Designing an antibody Fv against ComGD

A glutamine sat in the middle of a glycine-rich loop, offering an amide that could both give and accept hydrogen bonds. That loop and the strands beside it formed the site for an antibody Fv designed against competence protein ComGD from Lentilactobacillus farraginis. Every structure and binding outcome here was computed, and none was measured.

Target: MLFLMAYLFLEGITFDWHAQTVAQTQLNILKNQPNKLKRICDKQTYNQIRKARQIKLSFTTDNQGGSGIAYYPAKINHSKYYGITLKINSEIPTKFTLVRIRYFGKH

Starting Fv: VH: EVQLVESGGGLIQPGGSLRLSCAASGLTDSYDIMSWVRQAPGKGLEWVSVLHDTGNTNYAGSVKGRFTISRDNSKNTLYLQMNSLRAEDTAVYYCARFNIERFEAVWGQGTTVTVSS VL: DIQMTQSPSSLSASVGDRVTITCRASQSIKKSFNWYQQKPGKAPKLLIYAAFILLSGVPSRFSGSGSGTDFTLTISSLQPEDFATYYCQQSSGGGPWTFGPGTKVDIK

Predicted starting complex, target first:
């Protein structure tokens, strides 16, 4: 247990997989909590998540964050790009909170 | 809108010290990354230093131990303290801000440092 | 330190041409990679973030691709305002970060 956690903490790929797992899990919970979901999403993202039967979150990069957050450009249900913001609550062990999802939109 | 204005450049002899300032206006939200980037005459861009909102810093190997990045939050001002200056430090020094969530990058106009005897 | 190389060092092209610029990192940086444009006497401008994401206000003729060590900037139909020097940059981790040496795009 402890050795595996230290390995996961030290690996950049395992960091991103952990972040994706946490983000996916928290989003699955929030999908059924509309008031909390509204607080982390823009209106377009909220509507997309609420209307979907299931949610599949796919990170498209490694962590692009800094300044106390992990940040991921991502697709939701293989469609469009969203920005996923995770607060890093601790580093040992690594803990995340999903705090924002924003639709990129067309530039 | 965020605006950045550098100052403090000038002519200095080798071995001297100089402090650059970057005044920020337009107040930033969370998750900024502040950097100094320099460009020697006729040459390319060289990253110098970074300061994260967490206070974590990093430096290019060519300036590590001689330069210190810092900020004064009460003045919304980023600093670069440059010690033991060398001729190869001659450049235009740019202040840059990147906001992680907004995909926004803002650069100042630059301030010129010339190190010559 | 992660070294960045860039090819070509310069090129001449006509308006309407397709232009391709490549950059290589000395070790994998995944998608922690950016493209900048700089015109003479001006501060650089960030064009592309995270290898492929165009910043707001950047024309759709610009595109980026790549992951790992090899990255490409493409301008599908060169315009008069695109004559500039283009720099790649790795942004892996919290630093140190590195720019490539630049590619100058001149009018033919």
């Amino acid at each position: 247990m402890l050795f595996l956690m230290a390995y996961l903490f030290l690996e950049g790929i395992t960091f991103d997989w952990h972040a994706q797992t946490v983000a996916q899990t928290q989003l699955n919970i929030l999908k059924n909590q509309p008031n909390k979901l509204k607080r982390i999403c823009d209106k377009q993202t909220y509507n997309q998540i609420r209307k979907a039967r299931q949610i599949k979150l796919s990170f498209t990069t490694d962590n692009q964050g800094g300044s106390g957050i992990a940040y991921y450009p991502a697709k939701i249900n293989h469609s469009k790009y969203y920005g996923i913001t995770l607060k890093i609550n601790s580093e040992i062990p690594t803990k995340f909170t999903l705090v924002r999802i924003r639709y990129f939109g067309k530039h | 809108e965020v605006q950045l204005v550098e100052s403090g450049g000038g002519l200095i002899q080798p071995g001297g010290s100089l402090r650059l300032s970057c005044a920020a206006s337009g107040l930033t939200d969370s998750y900024d990354i502040m950097s100094w980037v320099r460009q020697a005459p006729g040459k390319g861009l060289e990253w110098v230093s970074v300061l994260h909102d967490t206070g974590n810093t990093n430096y290019a190997g060519s300036v590590k131990g001689r330069f210190t990045i810092s900020r004064d939050n009460s003045k919304n001002t980023l600093y670069l303290q440059m010690n033991s200056l060398r001729a190869e430090d001659t450049a235009v020094y740019y202040c840059a801000r990147f906001n992680i969530e907004r995909f926004e990058a803002v650069w100042g106009q630059g301030t010129t440092v010339t190190v010559s005897s | 330190d992660i070294q960045m190389t860039q090819s070509p060092s310069s090129l001449s092209a006509s308006v309407g041409d397709r232009v391709t610029i490549t950059c290589r990192a000395s070790q994998s940086i995944k998608k922690s990679f950016n493209w900048y444009q700089q015109k003479p006497g001006k501060a650089p401008k960030l064009l592309i973030y995270a290898a492929f994401i165009l910043l707001s206000g950047v024309p759709s003729r610009f595109s980026g691709s790549g992951s790992g060590t090899d990255f490409t900037l493409t301008i599908s139909s060169l315009q008069p305002e695109d004559f500039a020097t283009y720099y790649c940059q790795q942004s892996s981790g919290g630093g140190p970060w590195t720019f490539g040496p630049g590619t100058k795009v001149d009018i033919k």

Binder residues carry H: or L: for the heavy or light chain, and target residues have no prefix. Numbering is sequential along each chain and follows no antibody scheme. Each mutant was built on the template, the best design so far, which at first was the starting Fv.

1. The predicted outcome for H:I100P + L:S32N was a large loss against the template. H:Ile100, in CDR-H3, had lain against Gly65, Gly66, Ile69 and Tyr71, whereas proline reached only Tyr71. In CDR-L1, asparagine kept the serine's hydrogen bond to Asp62 but lost the one to Gln64. The Fv shifted and gave up bonds to Ser67, and either replacement could have been responsible.

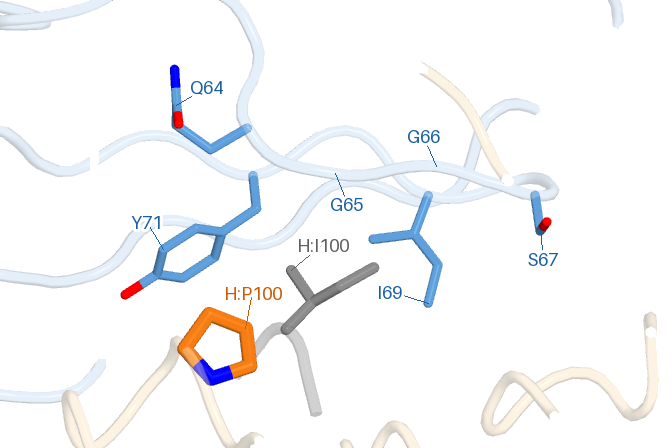
H:I100P beside Gly65, Gly66, Ile69 and Tyr71, with the old side chain in gray, the new one in orange and target residues in blue. These views use one predicted model apiece and draw its polar contacts as dashes; the text counts only contacts that most of the models share.

2. Mutant L:S32G + L:Y49Q was predicted to lower affinity sharply. L:Ser32 had hydrogen-bonded to Asp62 and Gln64, while the framework residue L:Tyr49 had rested against Gln64 and bonded to its backbone. The mutant could not be placed reliably on the target, perhaps because both supports for Gln64 changed at once.

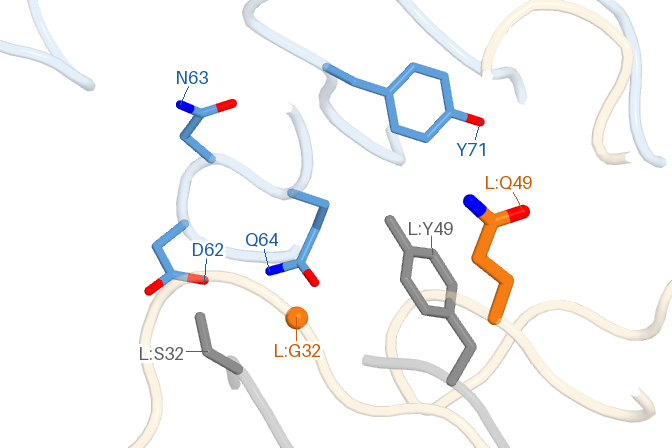
L:S32G + L:Y49Q near Asp62, Asn63, Gln64 and Tyr71.

3. Applied to the template, H:Y31R + H:R102I strongly disfavored modelled binding. H:Tyr31, in CDR-H1, had covered Ile69. Arginine lost that contact and brought a positive charge close to the target's Arg100, a likely repulsion. H:Ile102 only grazed the target, much as its predecessor had lacked a steady partner, and hydrogen bonds to Ser67 disappeared.

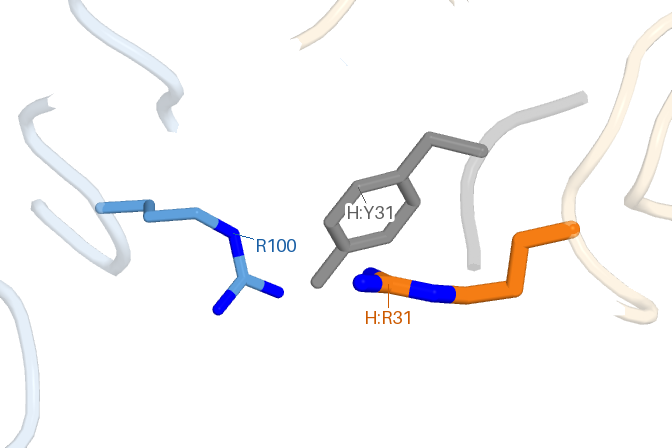
H:Y31R near Arg100, with the old binder laid onto the new pose.

4. The H:Y31K + H:D32E mutant's predicted grip was much looser than the template's. Neither long, charged side chain found a lasting partner, so the H:Tyr31 contact with Ile69 and the backbone hydrogen bond between H:Asp32 and Ser67 both went. The Fv shifted, and new light-chain contacts with Thr60, Thr61 and Pro73 apparently did not compensate.

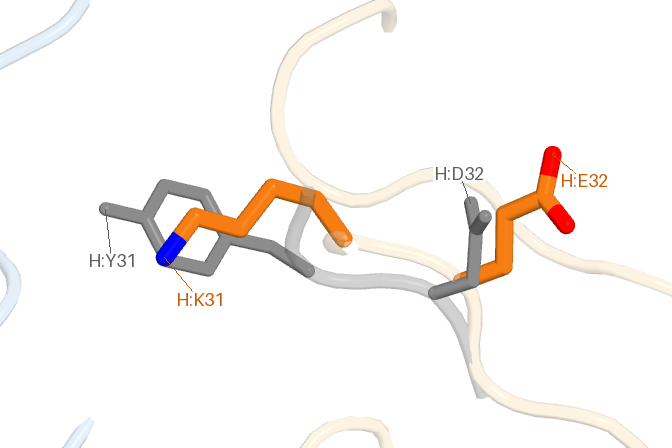
H:Y31K + H:D32E, with the old binder laid onto the new pose and no target residue close enough to draw.

5. For H:D53N + H:I100D + H:R102E, the computed outcome was a heavy loss. H:Asp53, in CDR-H2, had held Ser67, and H:Arg102 had no regular contact. No trustworthy complex emerged. Putting a carboxylate where H:Ile100 had met glycines, Ile69 and Tyr71 was plausibly costly, since burying a charge strips away its water, but the replacements were not tested separately.

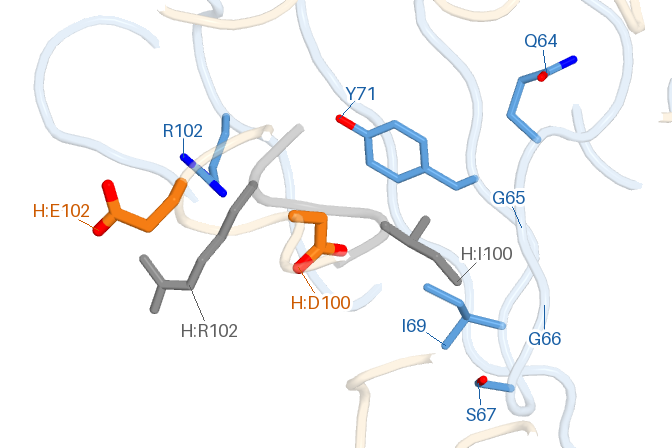
H:I100D + H:R102E near Gly65, Gly66, Ile69, Tyr71 and the target's Arg102, with the mutant laid onto the template's pose.

6. Mutant H:Y31S + H:F103L + L:K30R came out as strongly affinity-lowering in the prediction. H:Ser31 lost Ile69, and leucine kept Phe104 but not Tyr71, both of which H:Phe103 had touched from CDR-H3. As the Fv shifted, L:Arg30 traded the lysine's contact with Asp62 for hydrogen bonds to the backbone of Phe59 and Thr61. Those bonds looked useful, but the lost aromatic contacts may have mattered more.

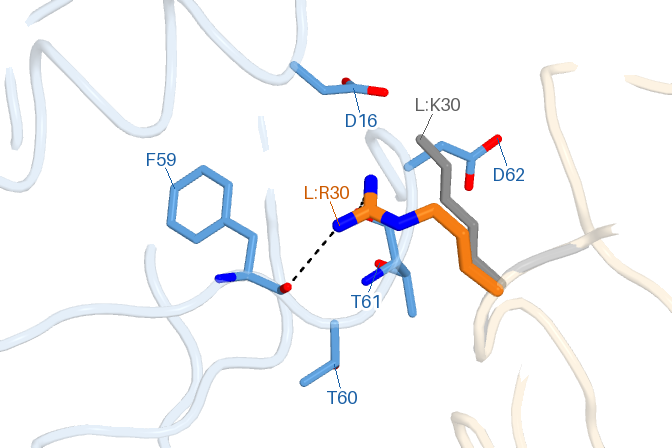
L:K30R near Phe59, Thr60, Thr61 and Asp62, with the old binder laid onto the new pose.

7. On the template, H:Y31S + L:S56G weighed heavily against predicted binding. Serine again failed to take over the tyrosine's contact with Ile69. In CDR-L2, glycine gave up the L:Ser56 contact with His107 and merely brushed Lys106. H:Ile100 also came away from Gly65 and Gly66, suggesting that the damage spread beyond the replaced residues.

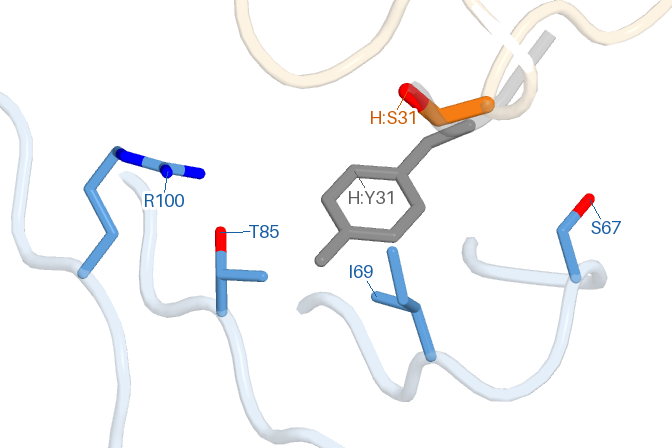
H:Y31S near Ser67, Ile69, Thr85 and Arg100.

8. The modelled grip of H:Y31D + H:F103S + L:L54M was far looser than before. Aspartate lost Ile69 and formed no steady pairing with Arg100, despite the opposite charge. H:Ser103 left Tyr71 and scarcely reached Phe104, while L:Met54 lost the leucine's faint contact with His107. The Fv shifted, possibly because small polar groups could not replace two aromatic rings.

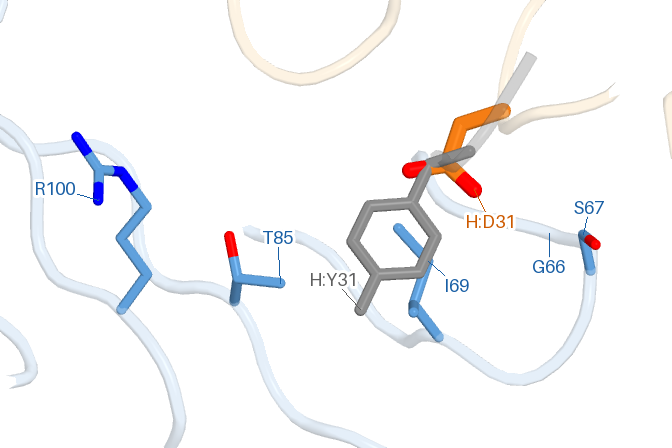
H:Y31D near Gly66, Ser67, Ile69, Thr85 and Arg100.

9. Compared with the template, H:D53N + L:S32L gave a large predicted loss. H:Asn53 let go of Ser67. L:Leu32 leaned on Thr61 and Gln64, but a hydrocarbon side chain could not reproduce the serine's hydrogen bonds to Asp62 and Gln64. The Fv moved and made some new contacts, which evidently fell short.

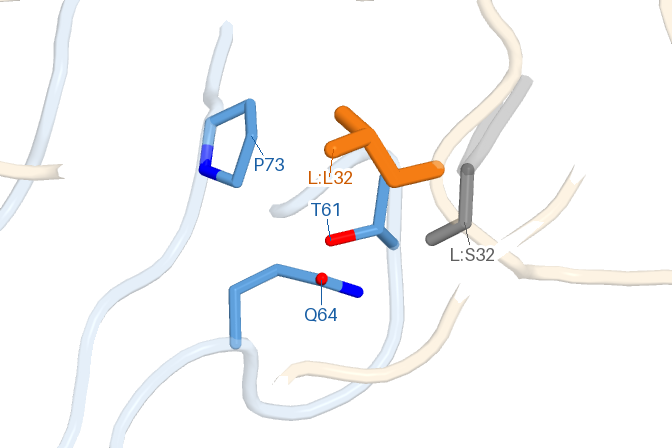
L:S32L near Thr61, Gln64 and Pro73, with the old binder laid onto the new pose.

10. Mutant H:S30R + H:G55R was predicted to enhance affinity, and it became the template. Neither original residue had engaged the target steadily. H:Arg30 now hydrogen-bonded to the backbone of Ser67, while H:Arg55 had no consistent partner. The Fv shifted, bringing L:Lys30 against Thr61 and giving L:Lys31 a backbone-to-backbone bond with Thr60. H:Asp32 and H:Asp53 lost bonds to Ser67, and H:Ile100 left Gly65. Similar shifts had accompanied losses, so the new arginine bond may have made the difference.

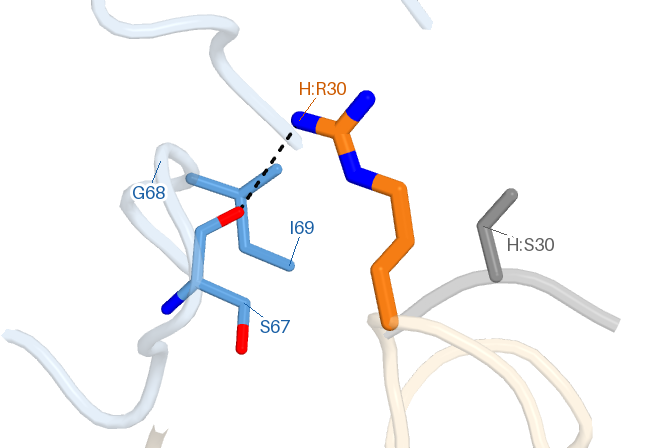
H:S30R near Ser67, Gly68 and Ile69.

11. Applied to the new template, H:Y31N + L:F52L disfavored predicted binding. Asparagine only skimmed Gly66, Ser67 and Ile69, whereas tyrosine had sat against Ile69, and H:Glu101 lost packing with Arg100. In CDR-L2, leucine preserved the phenylalanine's contact with Tyr81, which made the heavy-chain replacement the likelier cause.

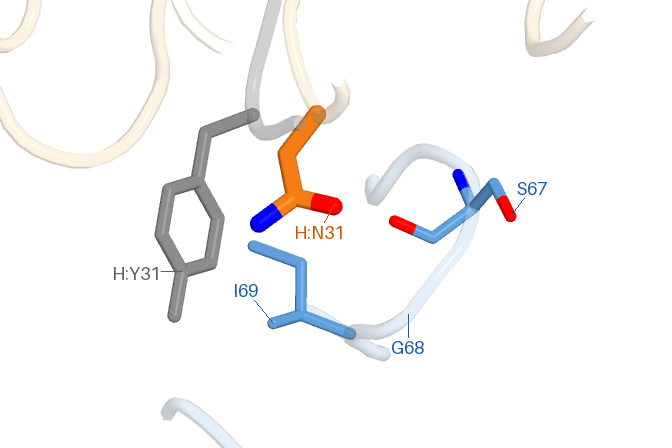
H:Y31N near Ser67, Gly68 and Ile69, with the old binder laid onto the new pose.

12. The H:H52V + L:F52Y + L:S91D mutant's computed grip was looser than the template's. Valine kept the H:His52 contact with Gly66 but lost its hydrogen bond to Ser67, and L:Tyr52 still met Tyr81. In CDR-L3, L:Ser91 had hydrogen-bonded to Gln64. Aspartate made only glancing contact there and with Asp62, whose matching charge may have repelled it.

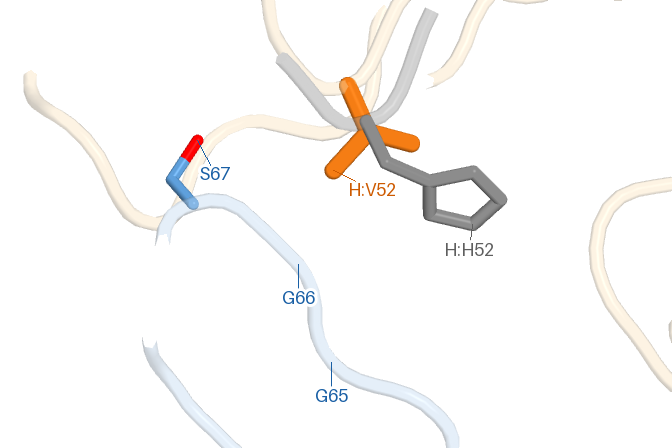
H:H52V near Gly65, Gly66 and Ser67.

13. The predicted result of L:S32I + L:S92E was a large loss. Both serines had hydrogen-bonded to Asp62, and L:Ser32 also to Gln64. The mutant had no dependable modelled position on the target. Isoleucine lacked a hydroxyl and glutamate brought a negative charge toward Asp62, so both seemed poorly suited to this polar loop.

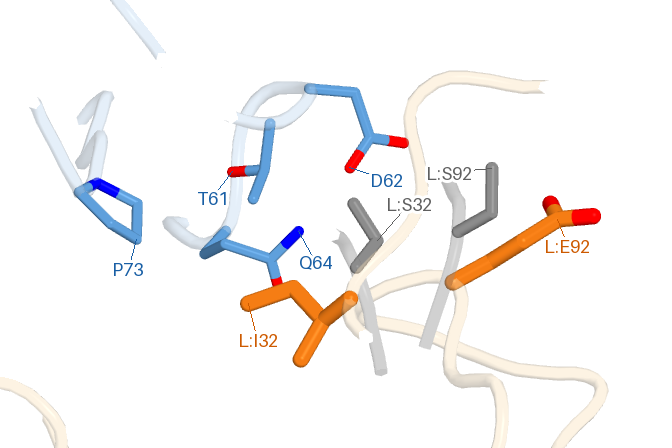
L:S32I + L:S92E near Thr61, Asp62, Gln64 and Pro73.

14. Mutant H:I100P + L:G93S was computed to be affinity-enhancing and took over as the template. Proline preserved the isoleucine's packing and backbone hydrogen bond with Tyr71. Unlike in the first mutant, the isoleucine had already left the glycines and Ile69, so there was probably less to lose. L:Ser93 kept the glycine's backbone bond to Asp62 and added one from its hydroxyl, while L:Ser92 released that residue. H:His52 gained a backbone-to-backbone bond with Ser67, and H:Glu101 settled against Thr85. Neither replacement could be credited alone.

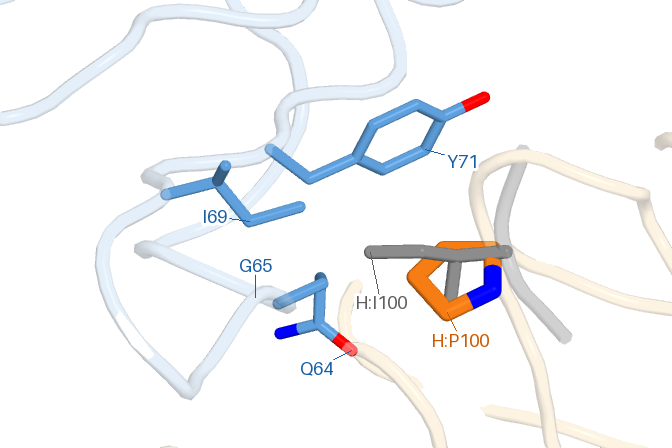
H:I100P near Gln64, Gly65, Ile69 and Tyr71.

15. Added to that template, L:K30R + L:K31A + L:F52V favored predicted binding, and all three were carried forward. Arginine kept the lysine's contacts with Thr60 and Thr61 and, as in the sixth mutant, bonded to the backbone of Phe59 and Thr61. Its guanidinium group, a versatile hydrogen-bond donor, plausibly suited those carbonyls. L:Ala31 retained both packing and the backbone bond with Thr60, valine still reached Tyr81, and H:Phe103 gained contact with the target's Arg102.

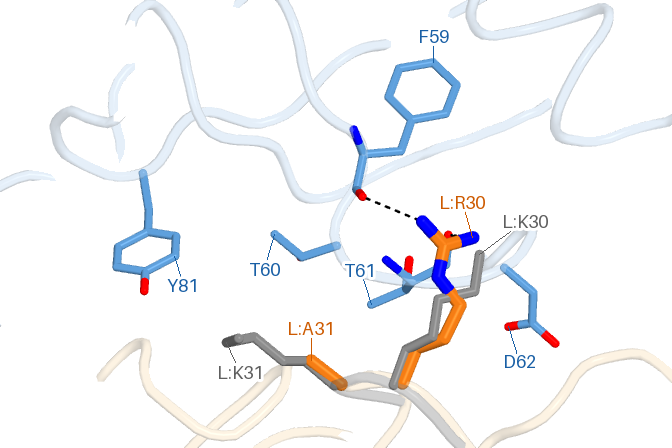
L:K30R + L:K31A near Phe59, Thr60, Thr61, Asp62 and Tyr81.

16. The predicted grip of L:A31Y + L:A50F was looser than before. Tyrosine kept the alanine's hold on Thr60, touched Tyr81 and hydrogen-bonded to Lys75. In CDR-L2, L:Ala50 had touched only Pro73, whereas phenylalanine also reached Gln64, Tyr71 and Phe104. However, L:Ser32 lost its bond to the Asp62 backbone, L:Ser91 lost a bond to Gln64, and L:Tyr49 left Pro73. The added bulk may have crowded out more valuable interactions.

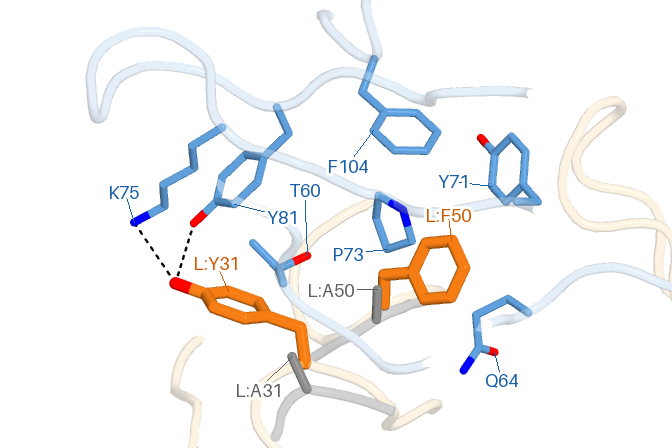
L:A31Y + L:A50F among Thr60, Gln64, Tyr71, Pro73, Lys75, Tyr81 and Phe104.

17. Against the template, H:Y31S + L:S32N was a predicted loss. H:Ser31 touched Ile69 this time and also bonded to the Gly66 backbone, but H:Arg30, H:His52 and H:Asp53 each lost a hydrogen bond to Ser67. L:Asn32 touched Thr61 and kept bonds to Gln64 and the Asp62 backbone, while losing the serine's other bond to Asp62. The weakened hold on Ser67 and Asp62 probably outweighed the additions.

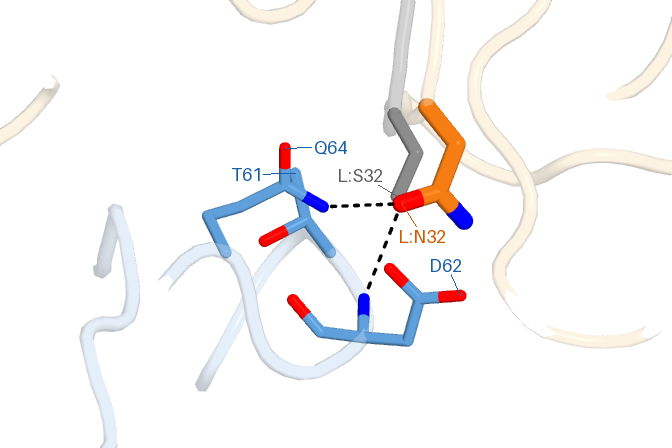
L:S32N near Thr61, Asp62 and Gln64.

The best design was the fifteenth mutant, which differed from the start by H:S30R + H:G55R + H:I100P + L:K30R + L:K31A + L:F52V + L:G93S. It was predicted to bind far better than the starting Fv, with a confidently modelled interface in which H:Arg55 had found a salt bridge to Glu91.

Final Fv: VH: EVQLVESGGGLIQPGGSLRLSCAASGLTDRYDIMSWVRQAPGKGLEWVSVLHDTRNTNYAGSVKGRFTISRDNSKNTLYLQMNSLRAEDTAVYYCARFNPERFEAVWGQGTTVTVSS VL: DIQMTQSPSSLSASVGDRVTITCRASQSIRASFNWYQQKPGKAPKLLIYAAVILLSGVPSRFSGSGSGTDFTLTISSLQPEDFATYYCQQSSSGGPWTFGPGTKVDIK

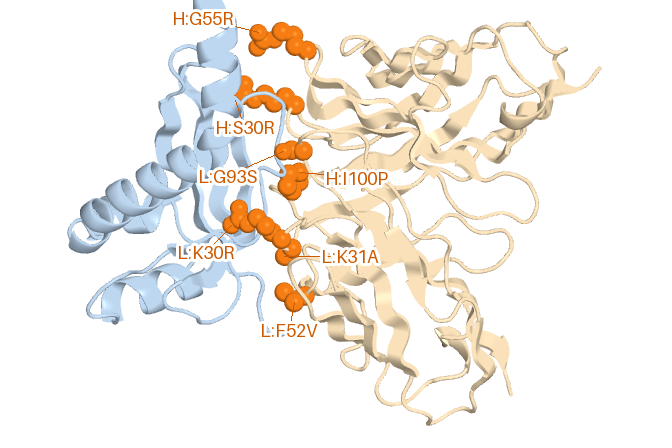
The final complex, with the target in pale blue, the binder in pale orange and side chains that differ from the start as orange spheres.

Above all, the predictions favored a binder that hydrogen-bonded along the target's loop. Small hydroxyl side chains at L:32, L:91 and L:93 held Asp62 and Gln64. Arginine at L:30 reached the backbone of Phe59 and Thr61, while H:Arg30, H:His52 and H:Asp53 gathered around Ser67.

On the strands, they favored tyrosine at H:31 over Ile69, phenylalanine at H:103 against Phe104, and glutamate at H:101 paired with Arg100 and Thr85. Compact nonpolar residues sufficed at H:100 beside Tyr71, L:31 beside Thr60, L:50 beside Pro73 and L:52 beside Tyr81.

The predictions argued against replacing H:Tyr31 or L:Ser32, placing acids near Asp62 or at H:100, bringing positive charge toward Arg100, and enlarging L:31 and L:50 together. Because every mutant combined replacements, these preferences remained inferences, best supported where the same position was changed repeatedly.